# Stepwise mutation of a nanobody against a DUF1818 family protein

The target was a DUF1818 family protein from unclassified Synechococcaceae.

Target sequence: MSPESQAQSAALKQGSGWRVGYRPARIFPALVGSDRWGAELTDSEWQAFVQGLNSLEQGMREAETHLMQGESITLEHTTDELTLTATGDPSCYQLFLQLHTGRRVEGGWDPESVLPLMQAVKALIRAG

Starting nanobody, numbered sequentially rather than by an antibody scheme: EVQLVESGGGLVQAGGSLRLSCVASGILVEEHTLAWYRQPPGNERDWVATIRDNLTMIADSVKGRFTVSRDNAKNTLYLQMNSLEPEDTATYYCWDKQTDIWGQGTLVTVSS

The two are predicted to dock like this:
């Protein structure tokens, strides 16, 4: 069975084109990524990632007032630890992560993966 | 009283760069949602970019060429414009969403 189905484990969730997990009491408690790449995050990087996702989601709702039909927009959430970039329109956008810390990981998610990823992150935060 | 004062406009050749500034008083730029708009000659004002907190938003028409930023110590909003095209010719305004205050604008003319 391919990793396309969403994982049911409390520590790791996954679906088509995305995966995310959190296990406390580790140097790198978080894992984020897609089917083809992954990055382990420190707790500080994880908190920045979560804040960035929330910021982009809210920003896309706000951006609807600026968009004509068929237009796309680019949103960036930037901290010292990472940049998250969303490109597209509020209903269909891709996401791109850039870590600024020493590991300097970069990776993206296709639009169909973004909503399930965000929902999984919210579920991990509530369980914690 | 809130005031926004734009500067940095001028005449520039296509392909060139220009940096606009918007100096704020009466508000702290790090606490507000600020935006750049532009009004091409004979046309309506168009949204260009927005910044608040750690978030920036940029219109598709200028993506990859324009960058919005701010300097909290100088209480100033910036618009870095690279690879300018004649279609970028407009009066550029900064705007504070919370107070609905506009600056008086700075004219950018891009010649071919």
């Amino acid at each position: 069975m391919s990793p396309e189905s969403q994982a049911q484990s409390a520590a790791l969730k996954q679906g088509s084109g995305w995966r995310v997990g959190y296990r406390p009491a580790r140097i790198f408690p978080a894992l984020v990524g897609s089917d083809r790449w992954g990055a382990e995050l420190t707790d500080s990087e994880w908190q920045a990632f979560v804040q960035g996702l929330n910021s982009l989601e809210q920003g896309m709702r706000e951006a609807e007032t600026h968009l004509m039909q068929g237009e796309s927009i680019t949103l960036e959430h930037t901290t010292d630890e990472l940049t998250l970039t969303a490109t597209g329109d509020p209903s269909c956008y891709q996401l791109f992560l850039q870590l600024h810390t020493g590991r300097r990981v970069e990776g993206g998610w296709d639009p169909e993966s973004v909503l399930p990823l965000m929902q999984a992150v919210k579920a991990l935060i509530r369980a914690g | 009283e809130v005031q926004l004062v734009e500067s940095g406009g001028g005449l520039v050749q296509a392909g060139g760069s220009l940096r606009l500034s918007c100096v704020a008083s009466g508000i702290l730029v790090e606490e507000h949602t600020l935006a750049w708009y532009r009004q091409p000659p004979g046309n309506e004002r168009d949204w260009v970019a927005t910044i608040r907190d750690n978030l920036t938003m940029i219109a598709d028409s200028v993506k990859g060429r324009f960058t919005v930023s701010r300097d909290n110590a100088k209480n100033t909003l910036y618009l870095q414009m690279n690879s300018l095209e004649p279609e970028d010719t407009a009066t550029y305004y900064c705007w504070d969403k919370q107070t609905d205050i506009w600056g008086q604008g700075t004219l950018v003319t891009v010649s071919s």

All structures and effects on binding described here came from computation, not experiment.

## 1. R52Y/N54S

Once R52Y/N54S was made, the binder was predicted to grip the target far more loosely than the baseline, the starting design, did. In the binder's CDR2 loop, Arg52 had formed a salt bridge with Glu62 on a target helix. Asn54 had packed against His77 and Thr78 on a target strand and hydrogen-bonded to the Thr78 backbone. The variant gave no reliable pose, and the two mutations' effects could not be separated.

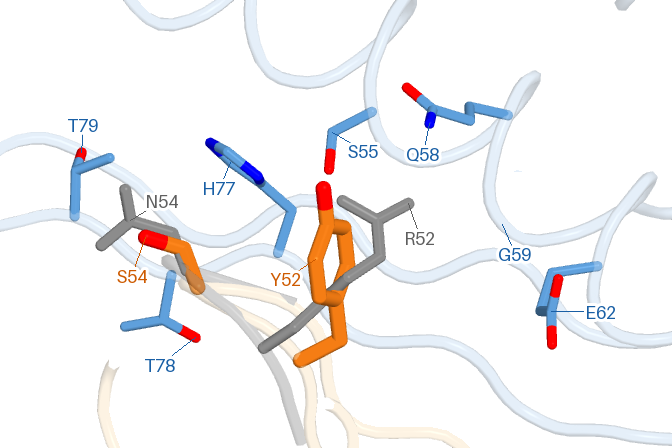
R52Y/N54S near target Glu62, His77 and Thr78, with old side chains in grey, new ones in orange and target residues in blue. These views use one predicted model apiece and draw its polar contacts as dashes; the text counts only contacts that most of the models share.

## 2. R52H/I58N

Under the R52H/I58N variant, interaction with the target was predicted to be strongly disfavoured. His52, shorter than arginine and mostly uncharged, made no lasting contact. In CDR2, Asn58 kept isoleucine's backbone hydrogen bond to target Thr74 but not its packing. The binder's framework Trp47 also lost contact with target His66. A new salt bridge from CDR3 Lys97 to target Glu62 apparently could not compensate.

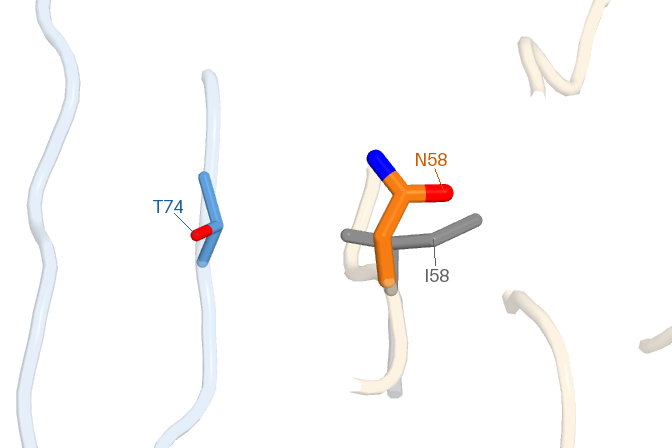
I58N beside target Thr74.

## 3. N54S/T56S

The sequence containing N54S/T56S was predicted to bind more loosely than the baseline. Ser54 kept the hydrogen bonds to target Thr78 and the packing on His77, but no longer packed on Thr78. Ser56 preserved threonine's backbone hydrogen bond to target Glu76. The cost may have come from reduced packing or from serine's weaker preference for a strand conformation.

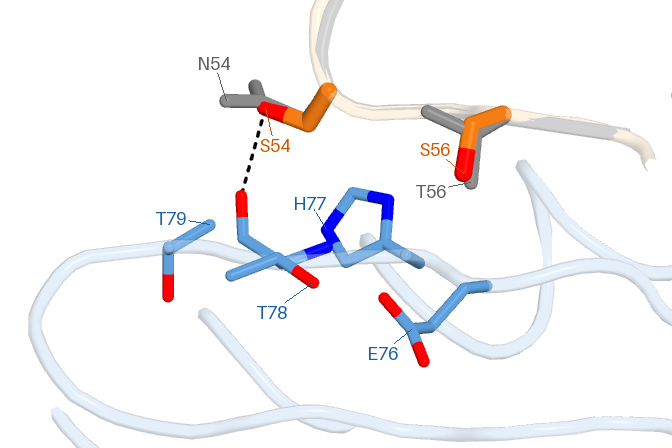
N54S/T56S alongside target Glu76 to Thr79.

## 4. R52K/T56G

With R52K/T56G, the binder's modelled grip was far looser, and it had no dependable pose. Lysine retained the charge that had paired with target Glu62, but lacked arginine's reach and broad hydrogen-bonding head. Glycine may have loosened the backbone that had bonded to target Glu76. Either could have been responsible.

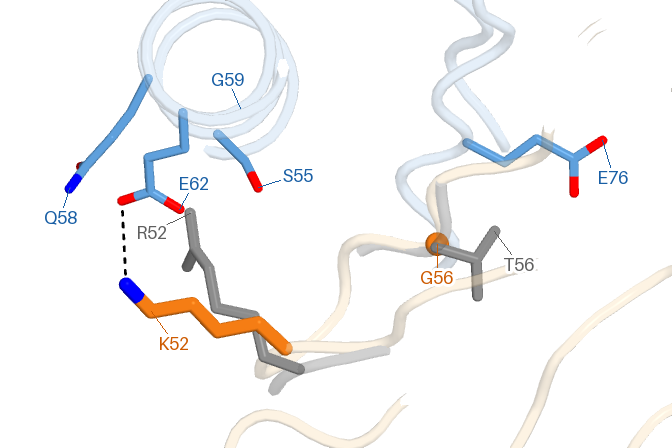
R52K/T56G with target Gln58, Glu62 and Glu76.

## 5. N54H/M57I

Under N54H/M57I, the computed interaction was heavily disfavoured, and the binder could not be placed with confidence. In CDR2, Met57 had packed against target Gly59, Glu62 and Leu75, spanning helix and strand. Branched isoleucine may have fitted that space less well than flexible methionine, or histidine may have crowded the Asn54 site by target Thr78.

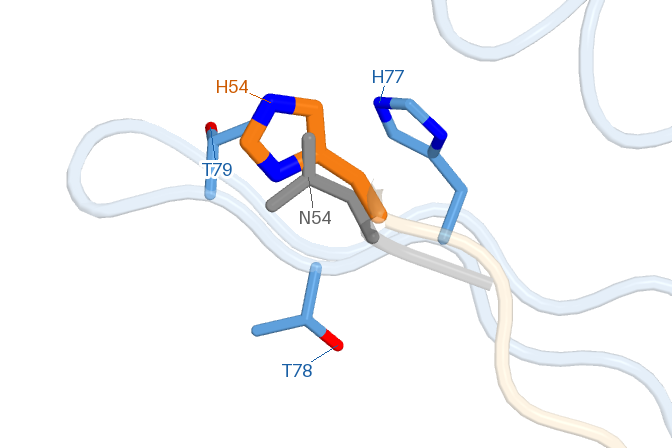
N54H near target His77, Thr78 and Thr79.

## 6. R52L/L55I

The sequence containing R52L/L55I was expected to bind much more loosely. Leu52 packed on target Gln58 but could not form the Glu62 salt bridge, which binder Lys97 again took up. In CDR2, Ile55 kept leucine's contact with target Leu75 and added one with target Ser55. As in step 2, a bridge from position 97 seemed a poor substitute for that from Arg52, although L55I may have shared the cost.

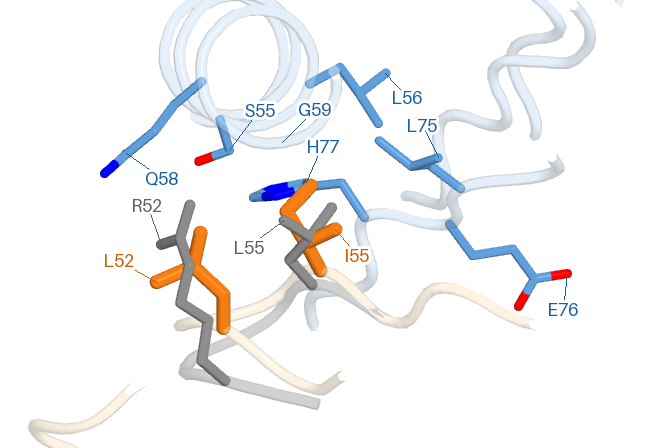
R52L/L55I among target Ser55, Gln58 and Leu75.

## 7. L55H/M57Y

Once L55H/M57Y was made, the predicted grip fell far below the baseline's, with no trustworthy pose. Binder Leu55 and Met57 had both packed on target Leu75. Rigid rings with polar groups probably suited this hydrophobic patch less well than the original side chains.

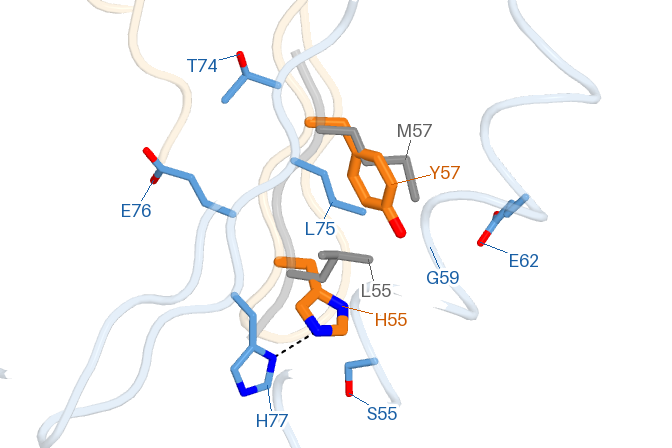
L55H/M57Y near target Gly59, Glu62 and Leu75.

## 8. L55K/M57Q

Under the L55K/M57Q variant, interaction was predicted to be strongly disfavoured, and the pose was again uncertain. Both new side chains were flexible, but one was charged and the other polar. Burying such groups against target Leu75 would have stripped them of water, a plausible cause of the loss.

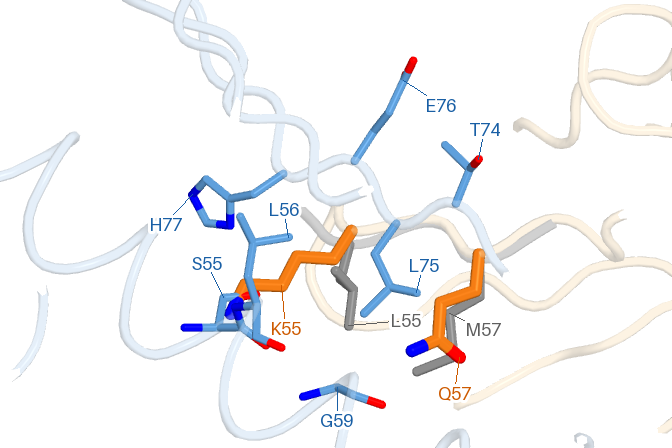
L55K/M57Q laid onto the earlier design's pose, near target Gly59 and Leu75.

## 9. N54I

The sequence containing N54I bound far more loosely in the model, which found no convincing pose. This single mutation showed that the position facing target His77 and Thr78 was sensitive in itself. Asparagine readily adopts turn conformations that β-branched isoleucine resists, so it may have positioned the backbone for bonding to Thr78.

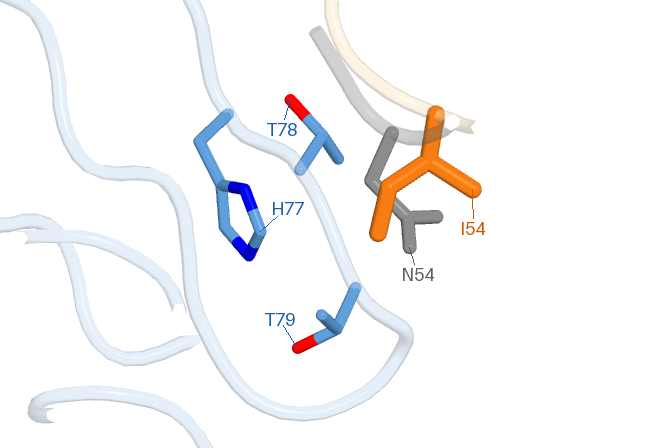
N54I next to target His77, Thr78 and Thr79.

## 10. I58S

Once I58S was made, the binder was predicted to grip about as tightly as the baseline did, and the mutation was not kept. Ser58 maintained the backbone hydrogen bond to target Thr74, while both it and framework Lys63 ceased to pack on that residue. This packing therefore appeared dispensable, pointing to R52H as the likelier cause of the loss in step 2.

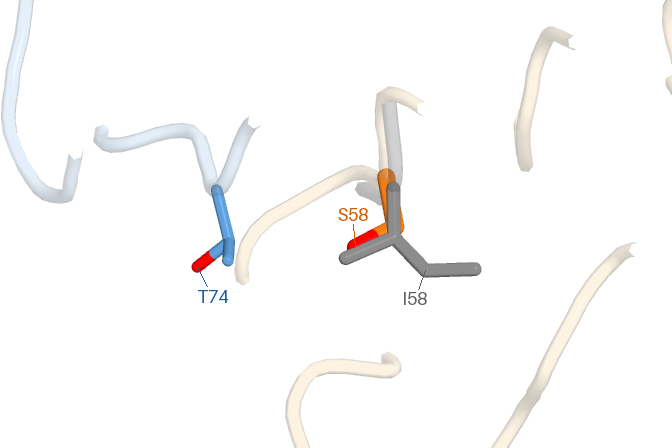
I58S beside target Thr74.

## 11. I58Y

Under I58Y, the modelled interaction was essentially unaffected, and the baseline stayed. Tyr58 also held the backbone bond to target Thr74 without packing on it. Tolerance of both a small and a large side chain suggested that this position contributed mainly through its backbone.

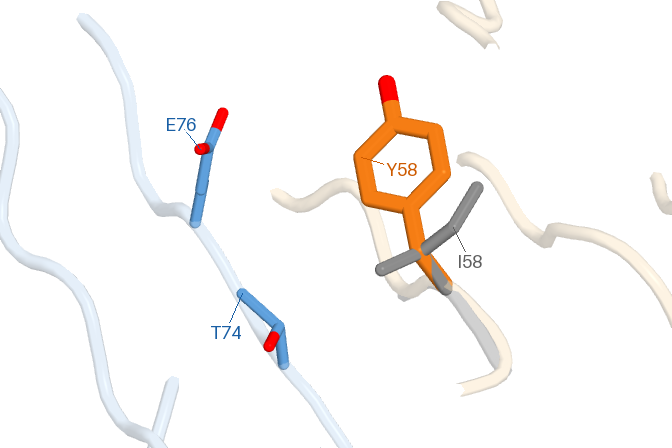
I58Y with target Thr74 and Glu76.

## 12. N54Y/M57I

The sequence containing N54Y/M57I was computed to bind much more loosely and yielded no reliable pose. A bulky ring may have disturbed the bonds that Asn54 had made to target Thr78. As in step 5, M57I accompanied a change at this sensitive position, so its own effect remained unknown.

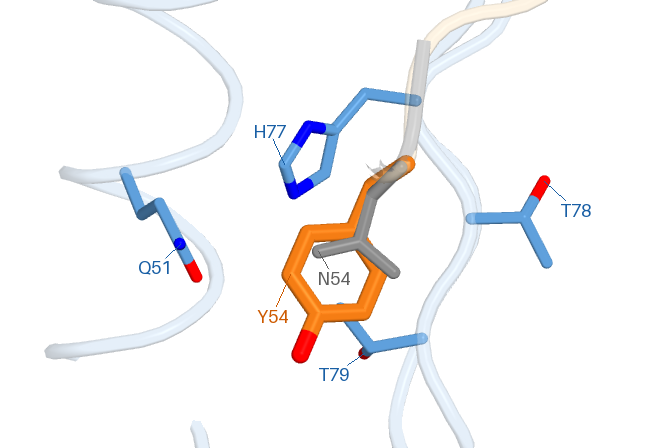
N54Y near target Gln51, His77 and Thr78.

## 13. L55S

With L55S, the expected grip was far looser, and no pose was well supported. Small, polar serine was unlikely to cover target Leu75 as leucine had. Together with steps 7 and 8, this suggested that binder position 55 needed a sizeable nonpolar side chain.

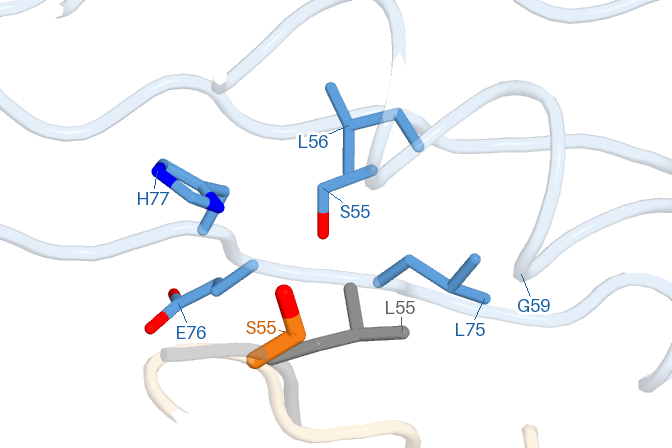
L55S laid onto the earlier design's pose, near target Leu56, Gly59 and Leu75.

## 14. T50A/K97Y

Under the T50A/K97Y variant, interaction was predicted to be favoured, and it became the new baseline. In CDR3, Lys97 had lacked a persistent contact, whereas Tyr97 packed on His66 of the target helix. In CDR2, Thr50 had only grazed target His66, and Ala50 only grazed Leu67.

Binder Trp47 switched its packing from target His66 to Leu67, Leu55 gained contact with target His77, and framework Asp60 formed a backbone hydrogen bond with target Ser72. The tyrosine ring and the room left by alanine may both have helped the binder settle, but neither mutation was tested alone.

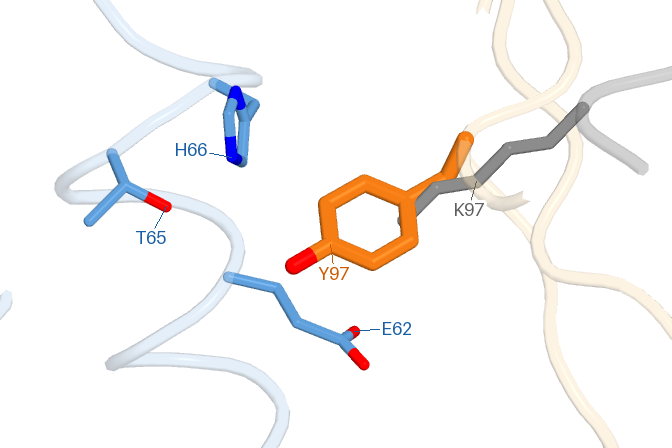
K97Y near target Glu62, Thr65 and His66.

## 15. R52W

The sequence containing R52W was predicted to bind far more loosely than the new baseline, with no credible pose. Bulky, neutral tryptophan could not reproduce the salt bridge to target Glu62. This single mutation supported the inference that Arg52 mattered in its own right.

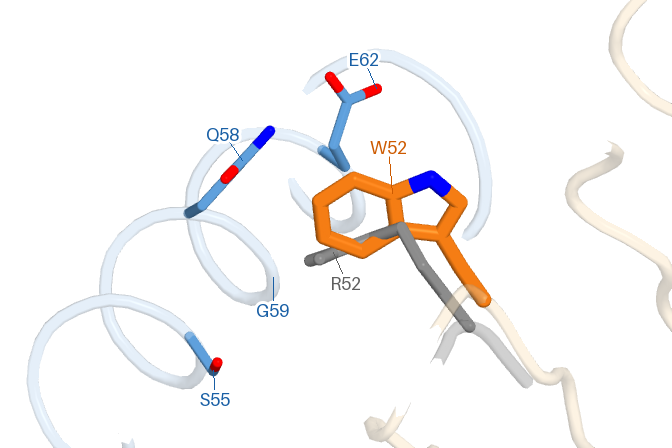
R52W facing target Ser55, Gln58, Gly59 and Glu62.

## 16. A59T

Once A59T was made, the binder was predicted to grip the target more tightly than the baseline did, and the mutation was kept. Like alanine, Thr59 in CDR2 only brushed target Glu71, Ser72 and Ile73, while binder Ile58 lost its packing on target Thr74. These contacts did not explain the gain.

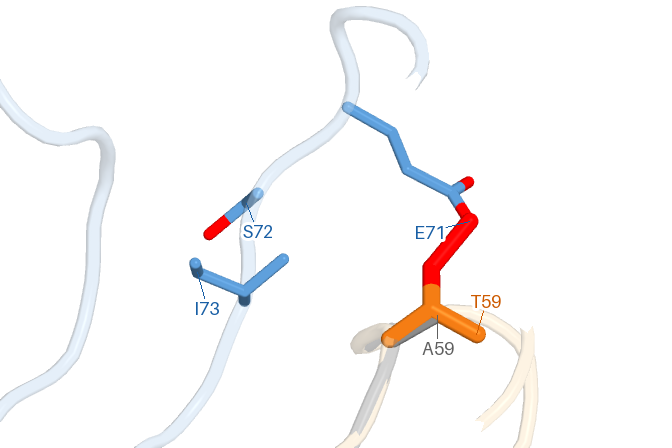
A59T beside target Glu71, Ser72 and Ile73.

## The best design and what the target favoured

The best design carried T50A/A59T/K97Y. It was predicted to bind more tightly than the starting nanobody, with a confidently modelled interface.

Final sequence: EVQLVESGGGLVQAGGSLRLSCVASGILVEEHTLAWYRQPPGNERDWVAAIRDNLTMITDSVKGRFTVSRDNAKNTLYLQMNSLEPEDTATYYCWDYQTDIWGQGTLVTVSS

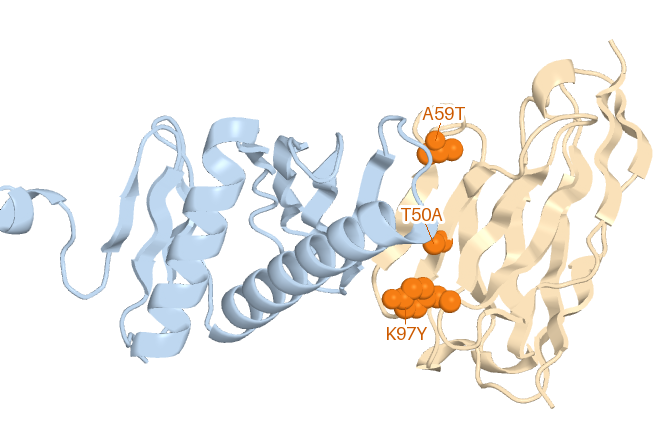
The final complex, with the target in pale blue, the binder in pale orange and side chains that differ from the start as orange spheres.

The predictions favoured a binder that paired its backbone with the target strand and adjoining loop: Asn54 with target Thr78, Thr56 with Glu76, Ile58 with Thr74, and Asp60 with Ser72. Binder Asp60 and Lys63 added hydrogen bonds to target Thr74. Position 58 tolerated serine or tyrosine, position 54 did best with asparagine, and position 59 preferred threonine to alanine.

For the other contacts, the predictions favoured Arg52 opposite target Glu62, and nonpolar Leu55 and Met57 over target Leu75. Aromatic binder residues covered the helix around His66 and Leu67. Tyr97, introduced together with Ala50, packed on and hydrogen-bonded to target His66, Tyr37 bonded to that residue's backbone, and Trp47 and Trp95 packed on target Leu67.

The changes to avoid, by these predictions, were replacing Arg52, placing branched or bulky residues at binder position 54, and putting polar or charged groups against target Leu75. Evidence on binder positions 56 and 57 came only from paired mutations and was less certain.